The target is the regulatory protein RecX, from unclassified Chloroflexota.

Target sequence, possibly one domain of the protein: MQENSEGLLDNDETILVMVHKRIRKRAGYDLDSEDITRALGELGYPLTEDEVLEGLGHLKREGYIRAFEDTDETVRRNPRIVRYWGLEITPEGAMKAIDLMNQFRYGA

Starting binder sequence: SEALREVAREGRELLEQVPRRAARFQEDVAEAGAGSPEGEELTREFFVFLLRAVSFMRRKVVRALREQ

This is the structural model for those sequences.
């Protein structure tokens, strides 16, 4: 999967749009990576949990979202992230999600 | 202690988030009606968030103390 000119992978863009949609729909007070995975599957765009985690990590690094990171407590060295929770979208992330939704509409 | 500094940073981030979510929760419950089924569901959802935050911080502190 290739990065676009803004450093996002195709999955990253889909995940960001889903985060934006869930936050706009008032998805409770704790949106997490499992919620995102489930929502994508319900729309017929299934990504694995690992693909969702990778995308959320990229989005957090790029400043499009904020999230807390749960790690695998059974691994003592370099534990991997097994869940993002407390998802929030930044102003830059919200603007990017809107731009992407417009692009998806024209590209479909 | 790098581990304890990371826990402190995460704790500060949570302290910034909790008031925002509490304010949203208060608005949502006021709109739905505190005694309504919708208001009770919102209250449960907010409490679940609080419990997750507490459990997360407890796990982080325990891990950091074991690593010191």
């Amino acid at each position: 999967m290739q990065e676009n000119s803004e450093g996002l992978l195709d999955n990253d863009e889909t995940i960001l749009v889903m985060v934006h949609k869930r936050i706009r729909k008032r998805a409770g007070y704790d949106l997490d990576s499992e919620d995102i995975t489930r929502a994508l599957g319900e729309l017929g765009y299934p990504l694995t949990e690992d693909e969702v985690l990778e995308g959320l990590g990229h989005l957090k690094r790029e400043g499009y979202i904020r999230a807390f990171e749960d790690t695998d407590e059974t691994v003592r060295r370099n534990p991997r992230i097994v869940r993002y929770w407390g998802l929030e979208i930044t102003p830059e992330g919200a603007m990017k999600a809107i731009d992407l939704m417009n692009q998806f509409r024209y590209g479909a | 202690s790098e581990a304890l500094r990371e826990v402190a940073r995460e704790g500060r981030e949570l302290l910034e988030q909790v008031p925002r979510r509490a304010a949203r929760f208060q608005e949502d419950v006021a709109e739905a009606g505190a005694g309504s089924p919708e208001g009770e569901e919102l209250t449960r959802e907010f409490f679940v968030f609080l419990l997750r935050a507490v459990s997360f911080m407890r796990r982080k502190v325990v891990r950091a103390l074991r690593e010191q």

All structures and binding effects here are computed, and would need experiments to confirm them.

Problem: What is your best estimate of whether F46Y+F49V+F56V strengthens, weakens or preserves binding?

Solution: It weakens binding greatly, by this estimate. In the starting design, these helix 2 phenylalanines together cover the target's Y29, D30, F68 and W85. The candidate has no reliable bound position. Shrinking two rings and adding a hydroxyl to the third probably disrupts hydrophobic packing. The starting design remains the parent, the design to be edited next.

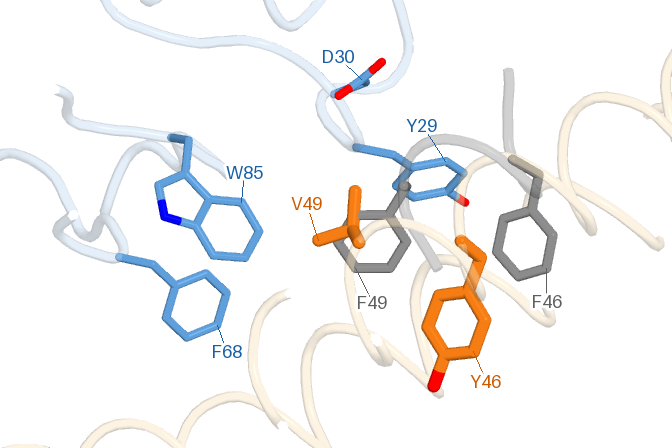
F49V and F46Y near target Y29, D30, F68 and W85, with old side chains gray, new ones orange and target residues blue. Only one of the repeated predictions is pictured each time, with dashes for its possible hydrogen bonds; only those that persist from model to model count as bonds in the text.

Problem: Would ordering F25Y+F49H+R59H give me a better binder than I have now?

Solution: No, a much worse one is predicted. The parent's F25 in helix 1 and F49 in helix 2 both lie against target Y29, while its R59 forms salt bridges with target D70 and E73. The candidate cannot be placed with confidence. More polar rings could spoil the packing, and a mostly neutral histidine could forfeit the salt bridges.

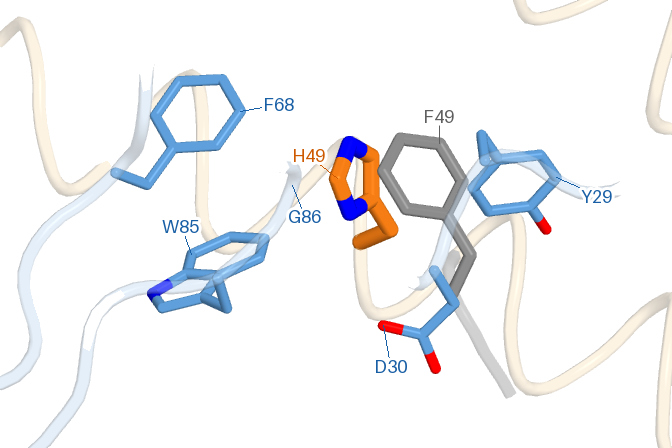
F49H beside target Y29, D30, F68 and W85.

Problem: If we make L14F, do we lose affinity?

Solution: Yes, predicted affinity falls sharply. Binder L14, in helix 1, rests against target F68, and with phenylalanine there no dependable complex emerges. Both side chains are hydrophobic, so the likely trouble is the ring's size or shape.

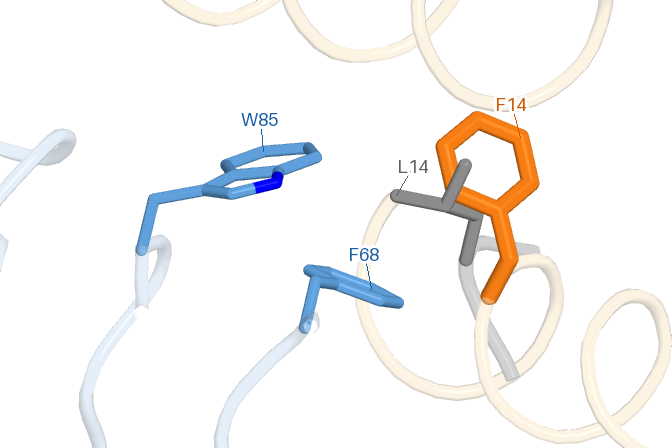
L14F beside target F68 and W85.

Problem: Hypothetically, would R52V make this binder worse or better at binding?

Solution: Far worse, as modelled. In helix 2, the parent's R52 pairs with target D30 and D32 and leans on W85, despite the nearby positive charge of target R83. Valine leaves the binding arrangement uncertain, probably because it has neither the reach nor the charge to engage the aspartates.

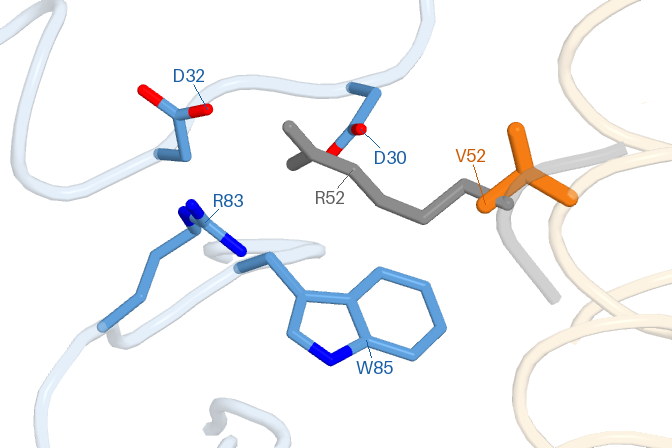
R52V, overlaid on the parent's pose, with target D30, D32, R83 and W85.

Problem: Is L14Y+E45R+R63Q predicted to bind more strongly?

Solution: No, it is predicted to bind more weakly. The parent's L14 meets target F68; in helix 2, its E45 meets target Y29 and its R63 hydrogen-bonds to the target backbone at V75 and R76. Without a trustworthy structure for the candidate, the added ring, reversed charge and shortened side chain are all possible causes.

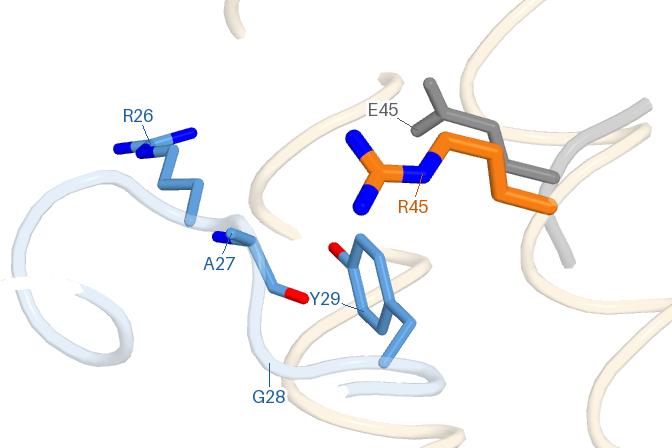
E45R beside target R26, A27, G28 and Y29.

Problem: Would R21K be a stronger or a weaker candidate?

Solution: Much stronger, the prediction suggests, and it becomes the parent. Binder R21, in helix 1, hydrogen-bonds to the target backbone at Y29 and G86 and pairs with target E88. Lysine keeps the Y29 bond and settles against that residue, giving up G86 and E88. Binder Q17 also leaves target F68. The slimmer amine may fit this loop better, though the contacts alone do not explain so large a gain.

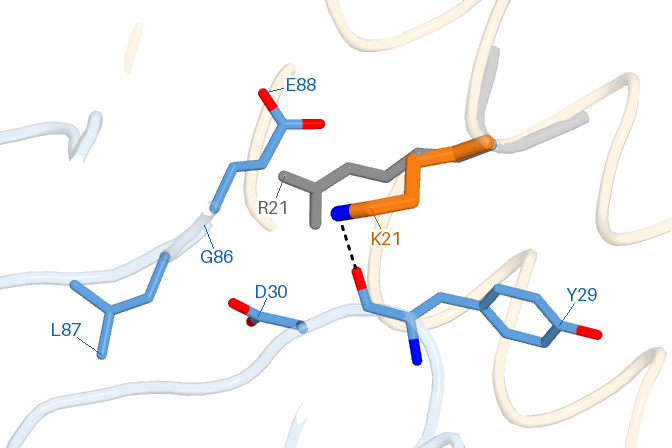
R21K among target Y29, D30, G86 and E88.

Problem: Do you estimate that Q17Y+A53V+F56V strengthens, weakens or preserves binding?

Solution: It weakens predicted binding severely. In helix 1, Y17 gains contact with target F68 but lacks glutamine's hydrogen bond to the target's G86 backbone. In helix 2, V53 still meets target W85, V56 trades target F68 for D70, and the unedited F49 loses target W85. Disturbed packing around the target's aromatic rings is a plausible cause.

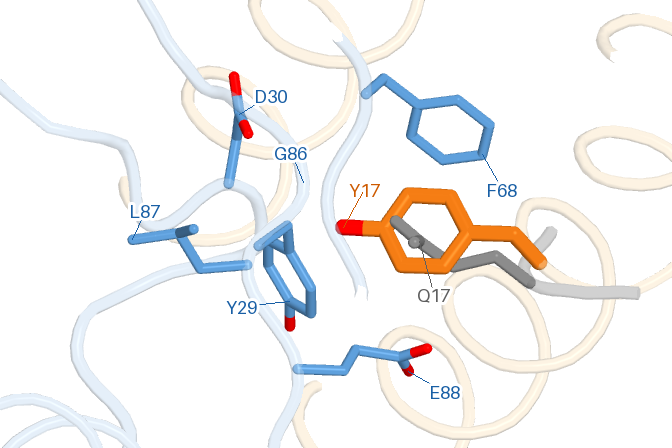
Q17Y near target Y29, D30, F68, G86 and E88.

Problem: Would I get a better binder by ordering Q17Y+E45N+F47R?

Solution: Yes, a better binder is expected, and all three edits pass into the parent. Binder Y17 exchanges the bond to target G86 for one to D30 and adds packing against F68. Binder N45 retains contact with target Y29 and also reaches D30, bonding to its backbone. Position 47, in helix 2, has no lasting target contact before or after. Neutral hydrogen-bonding groups plausibly suit the acidic surroundings of target D30, but no edit can be credited alone.

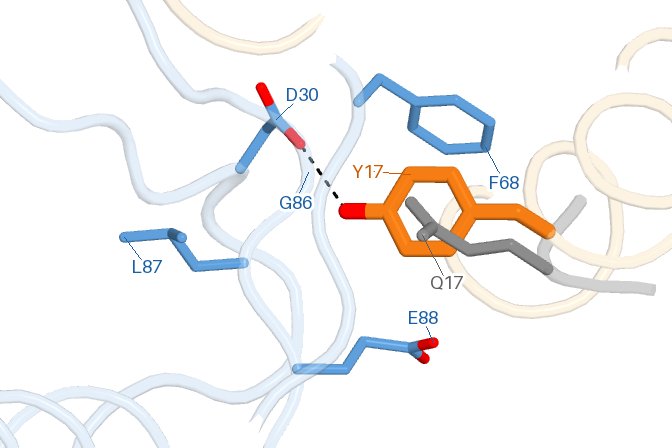
Q17Y near target D30, F68, G86 and E88.

Problem: Does making P19Q cost us affinity?

Solution: Yes, computed affinity drops steeply. Neither residue at this helix 1 position holds a target contact, yet the interface shifts. Binder Y17 loses its bond to target D30 and binder K21 its bond to target A27, while the binder's F25, D28 and F46 pick up target Y29. Proline often bends a helix, so it may help position the residues that touch the target.

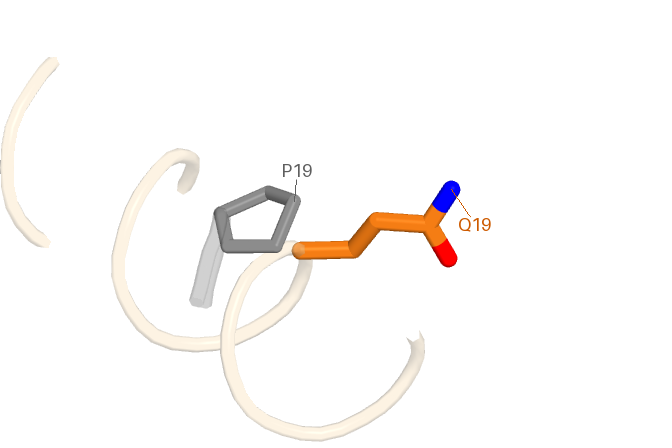
P19Q, with no target residue close enough to draw.

Problem: Suppose we make E13N+N45S+R52K: is binding worse or better?

Solution: Much worse, by prediction. Binder N13, in helix 1, still touches target F68, and binder K52 keeps the salt bridges to target D30 and D32. However, S45 only grazes target Y29, and both it and binder Y17 lack the parent's hydrogen bonds to target D30. That thinner network may explain the loss, although lysine's share is unknown.

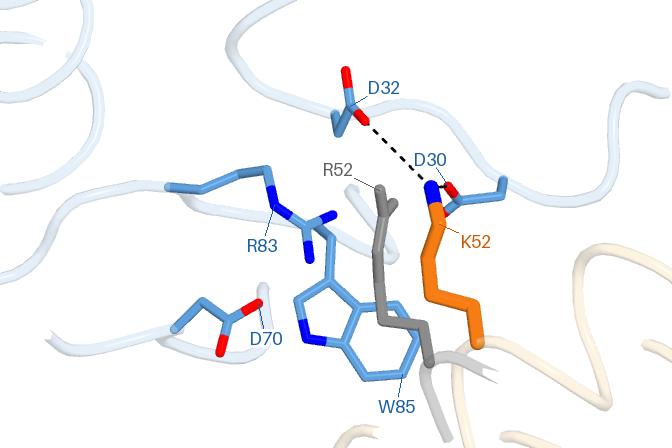
R52K among target D30, D32, R83 and W85.

Problem: Is K21R+R24Q+F25L expected to bind more strongly?

Solution: No, it is expected to bind far more weakly. Arginine at binder position 21 loses lysine's bonds to the target's A27 and Y29 backbone and sits near the positive target R26. Further along helix 1, positions 24 and 25 lose contact with target A27 and G28. Repulsion and lost bonds are likely contributors, consistent with the earlier gain from R21K alone.

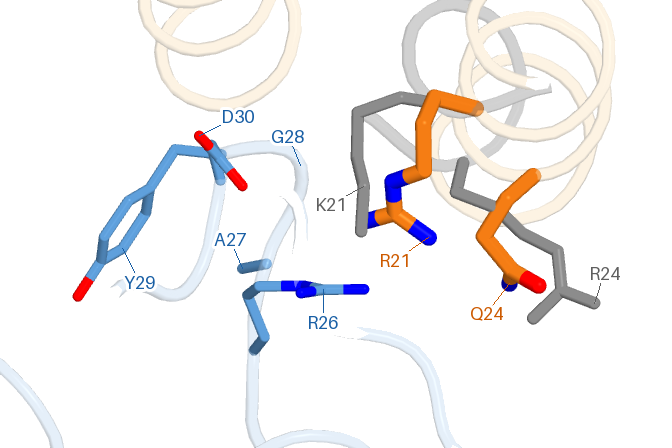
K21R and R24Q along the target loop from R26 to D30.

Problem: Is L4F a stronger or a weaker candidate for binding?

Solution: Neither; it is modelled as about equivalent, so the parent keeps L4. Both side chains at this early helix 1 position lack a persistent target contact, which probably explains the tolerance.

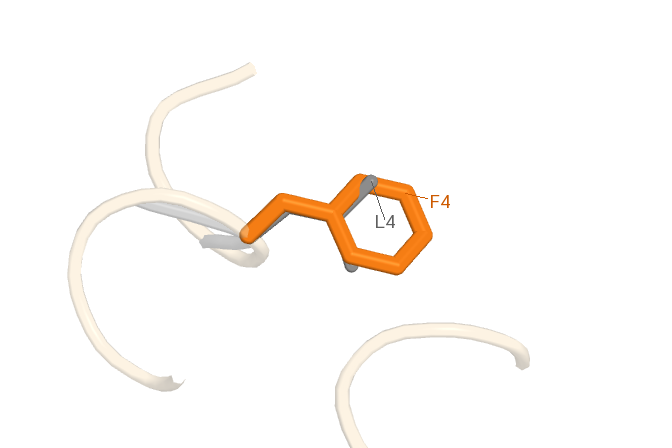
L4F, with no target residue within drawing distance.

Problem: By your best estimate, does R24F+F25L+F49L strengthen, weaken or preserve binding?

Solution: It strengthens predicted binding, and this candidate becomes the parent. Each edited position keeps its partners: F24 lies on target A27, L25 brushes target G28, and L49 covers target D30 and W85. Elsewhere, binder Y17 now packs against target D30, binder D28 bonds to the target's A27 backbone, and binder R52 meets target R83. Together the edits may let the helices seat more snugly.

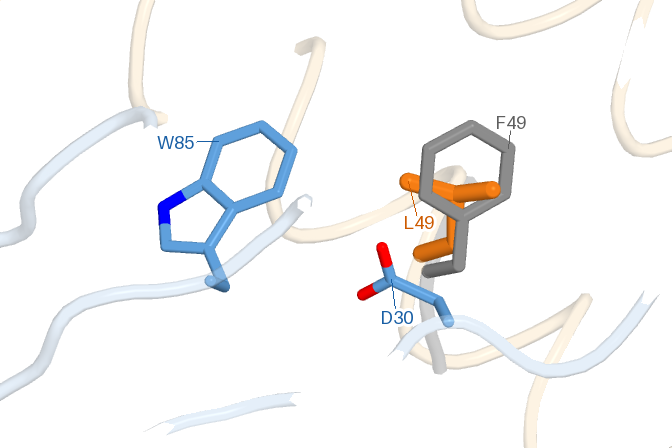
F49L beside target D30 and W85.

Problem: Would ordering R52N improve on my current binder?

Solution: No, it is predicted to be far worse. Asparagine loses arginine's salt bridges to target D30 and D32 and its packing against R83 and W85. Binder E41 also loses its pairing with target R26. As with valine, a short, neutral side chain seems unable to serve this acidic patch.

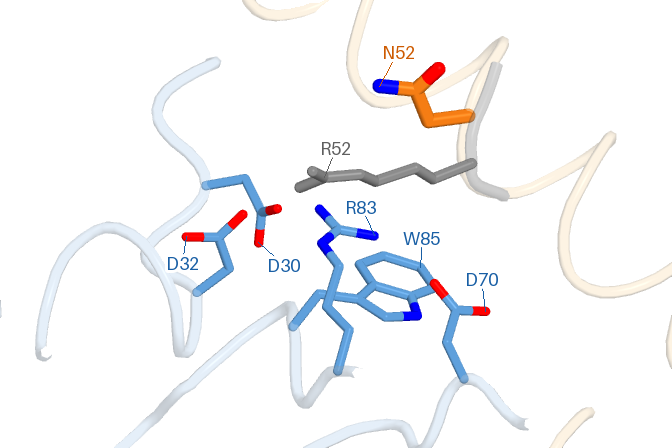
R52N with target D30, D32, R83 and W85.

Problem: If we introduce E13F+K21I+E41Y, do we lose affinity?

Solution: Yes, modelled affinity falls a long way. Binder F13 maintains contact with target F68. Binder I21 lies against target G28 and Y29 but cannot donate lysine's hydrogen bonds, and Y41, in helix 2, gives up the salt bridge to target R26. Losing these polar links to the loop probably matters, though their effects cannot be separated.

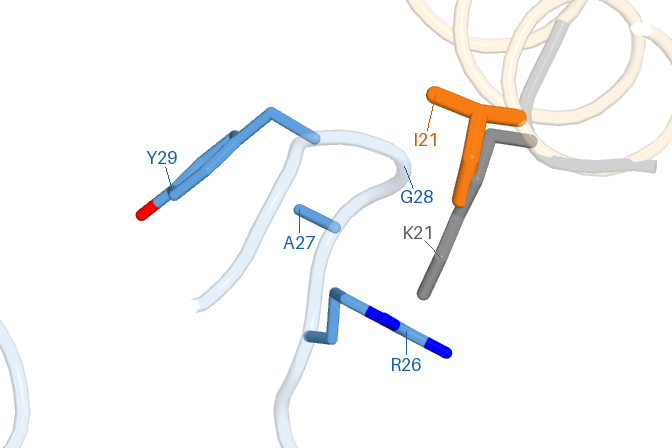
K21I beside target R26, A27, G28 and Y29.

Problem: Would R20Q, hypothetically, make binding worse or better?

Solution: Neither, as computed, and the parent retains R20. Glutamine at this helix 1 position replaces a salt bridge to target E88 with a glancing touch, and binder D28 loses its bond to target A27. These interactions appear dispensable here.

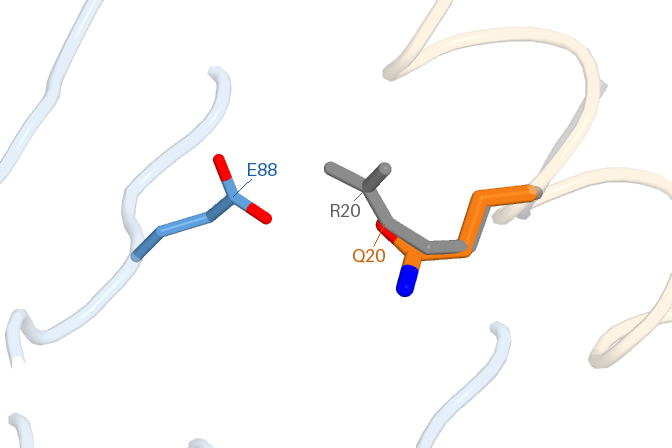
R20Q beside target E88.

Problem: Is E13G+R20L+F24Y predicted to bind the target more strongly?

Solution: No, the prediction is much weaker binding. In helix 1, G13 hardly reaches target F68, L20 loses the salt bridge to target E88, and Y24 touches target R26 as well as A27. Links from binder Y17, D28 and E41 to the target loop are also lost. Since R20Q is tolerated, the missing E88 bridge alone is an unlikely cause; glycine may loosen the helix, or tyrosine may disturb the loop.

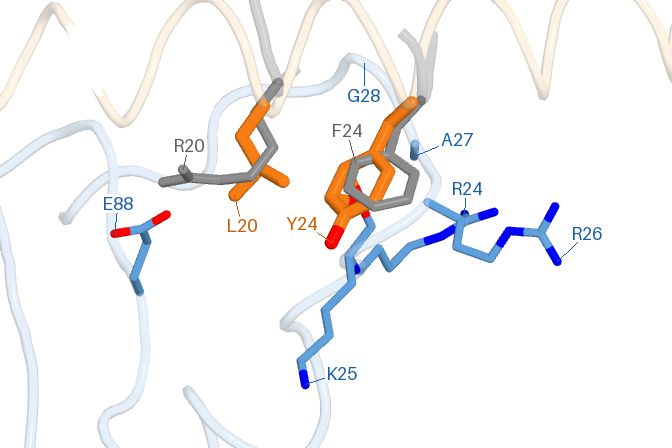
F24Y and R20L with target R26, A27, G28 and E88.

The best design overall carries Q17Y+R21K+R24F+F25L+E45N+F47R+F49L. It has a confidently modelled interface and is predicted to bind far better than the starting design.

Final binder sequence: SEALREVAREGRELLEYVPRKAAFLQEDVAEAGAGSPEGEELTRNFRVLLLRAVSFMRRKVVRALREQ

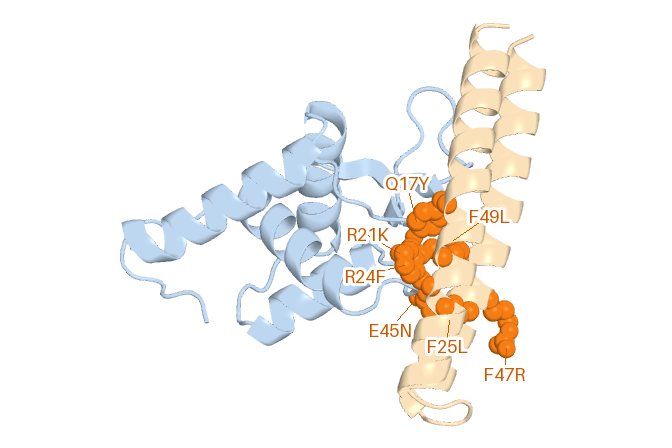
The final complex, with the target pale blue, the binder pale orange and side chains that differ from the start as orange spheres.

The predictions favor a binder that holds the target loop from R26 to D32 with well-placed polar groups. The clearest preferences are lysine at binder position 21, bonding to the loop's backbone, and a long, positive arginine at 52, pairing with target D30 and D32. Binder Y17 and N45 bonding to target D30, and binder E41 pairing with target R26, are supported only by combined edits.

Against target F68 and W85, the favored design places the hydrophobic binder residues L14, L49 and F56, while its F24 covers target A27. Binder P19 is worth keeping despite its lack of steady contact, whereas positions 4 and 20 each tolerate the single edit tried. The predictions argue against an aromatic ring at 14, arginine at 21 and short, neutral residues at 52. Less certainly, because other edits accompany them, they also discourage glycine at 13, isoleucine at 21, serine at 45 and valine at 56.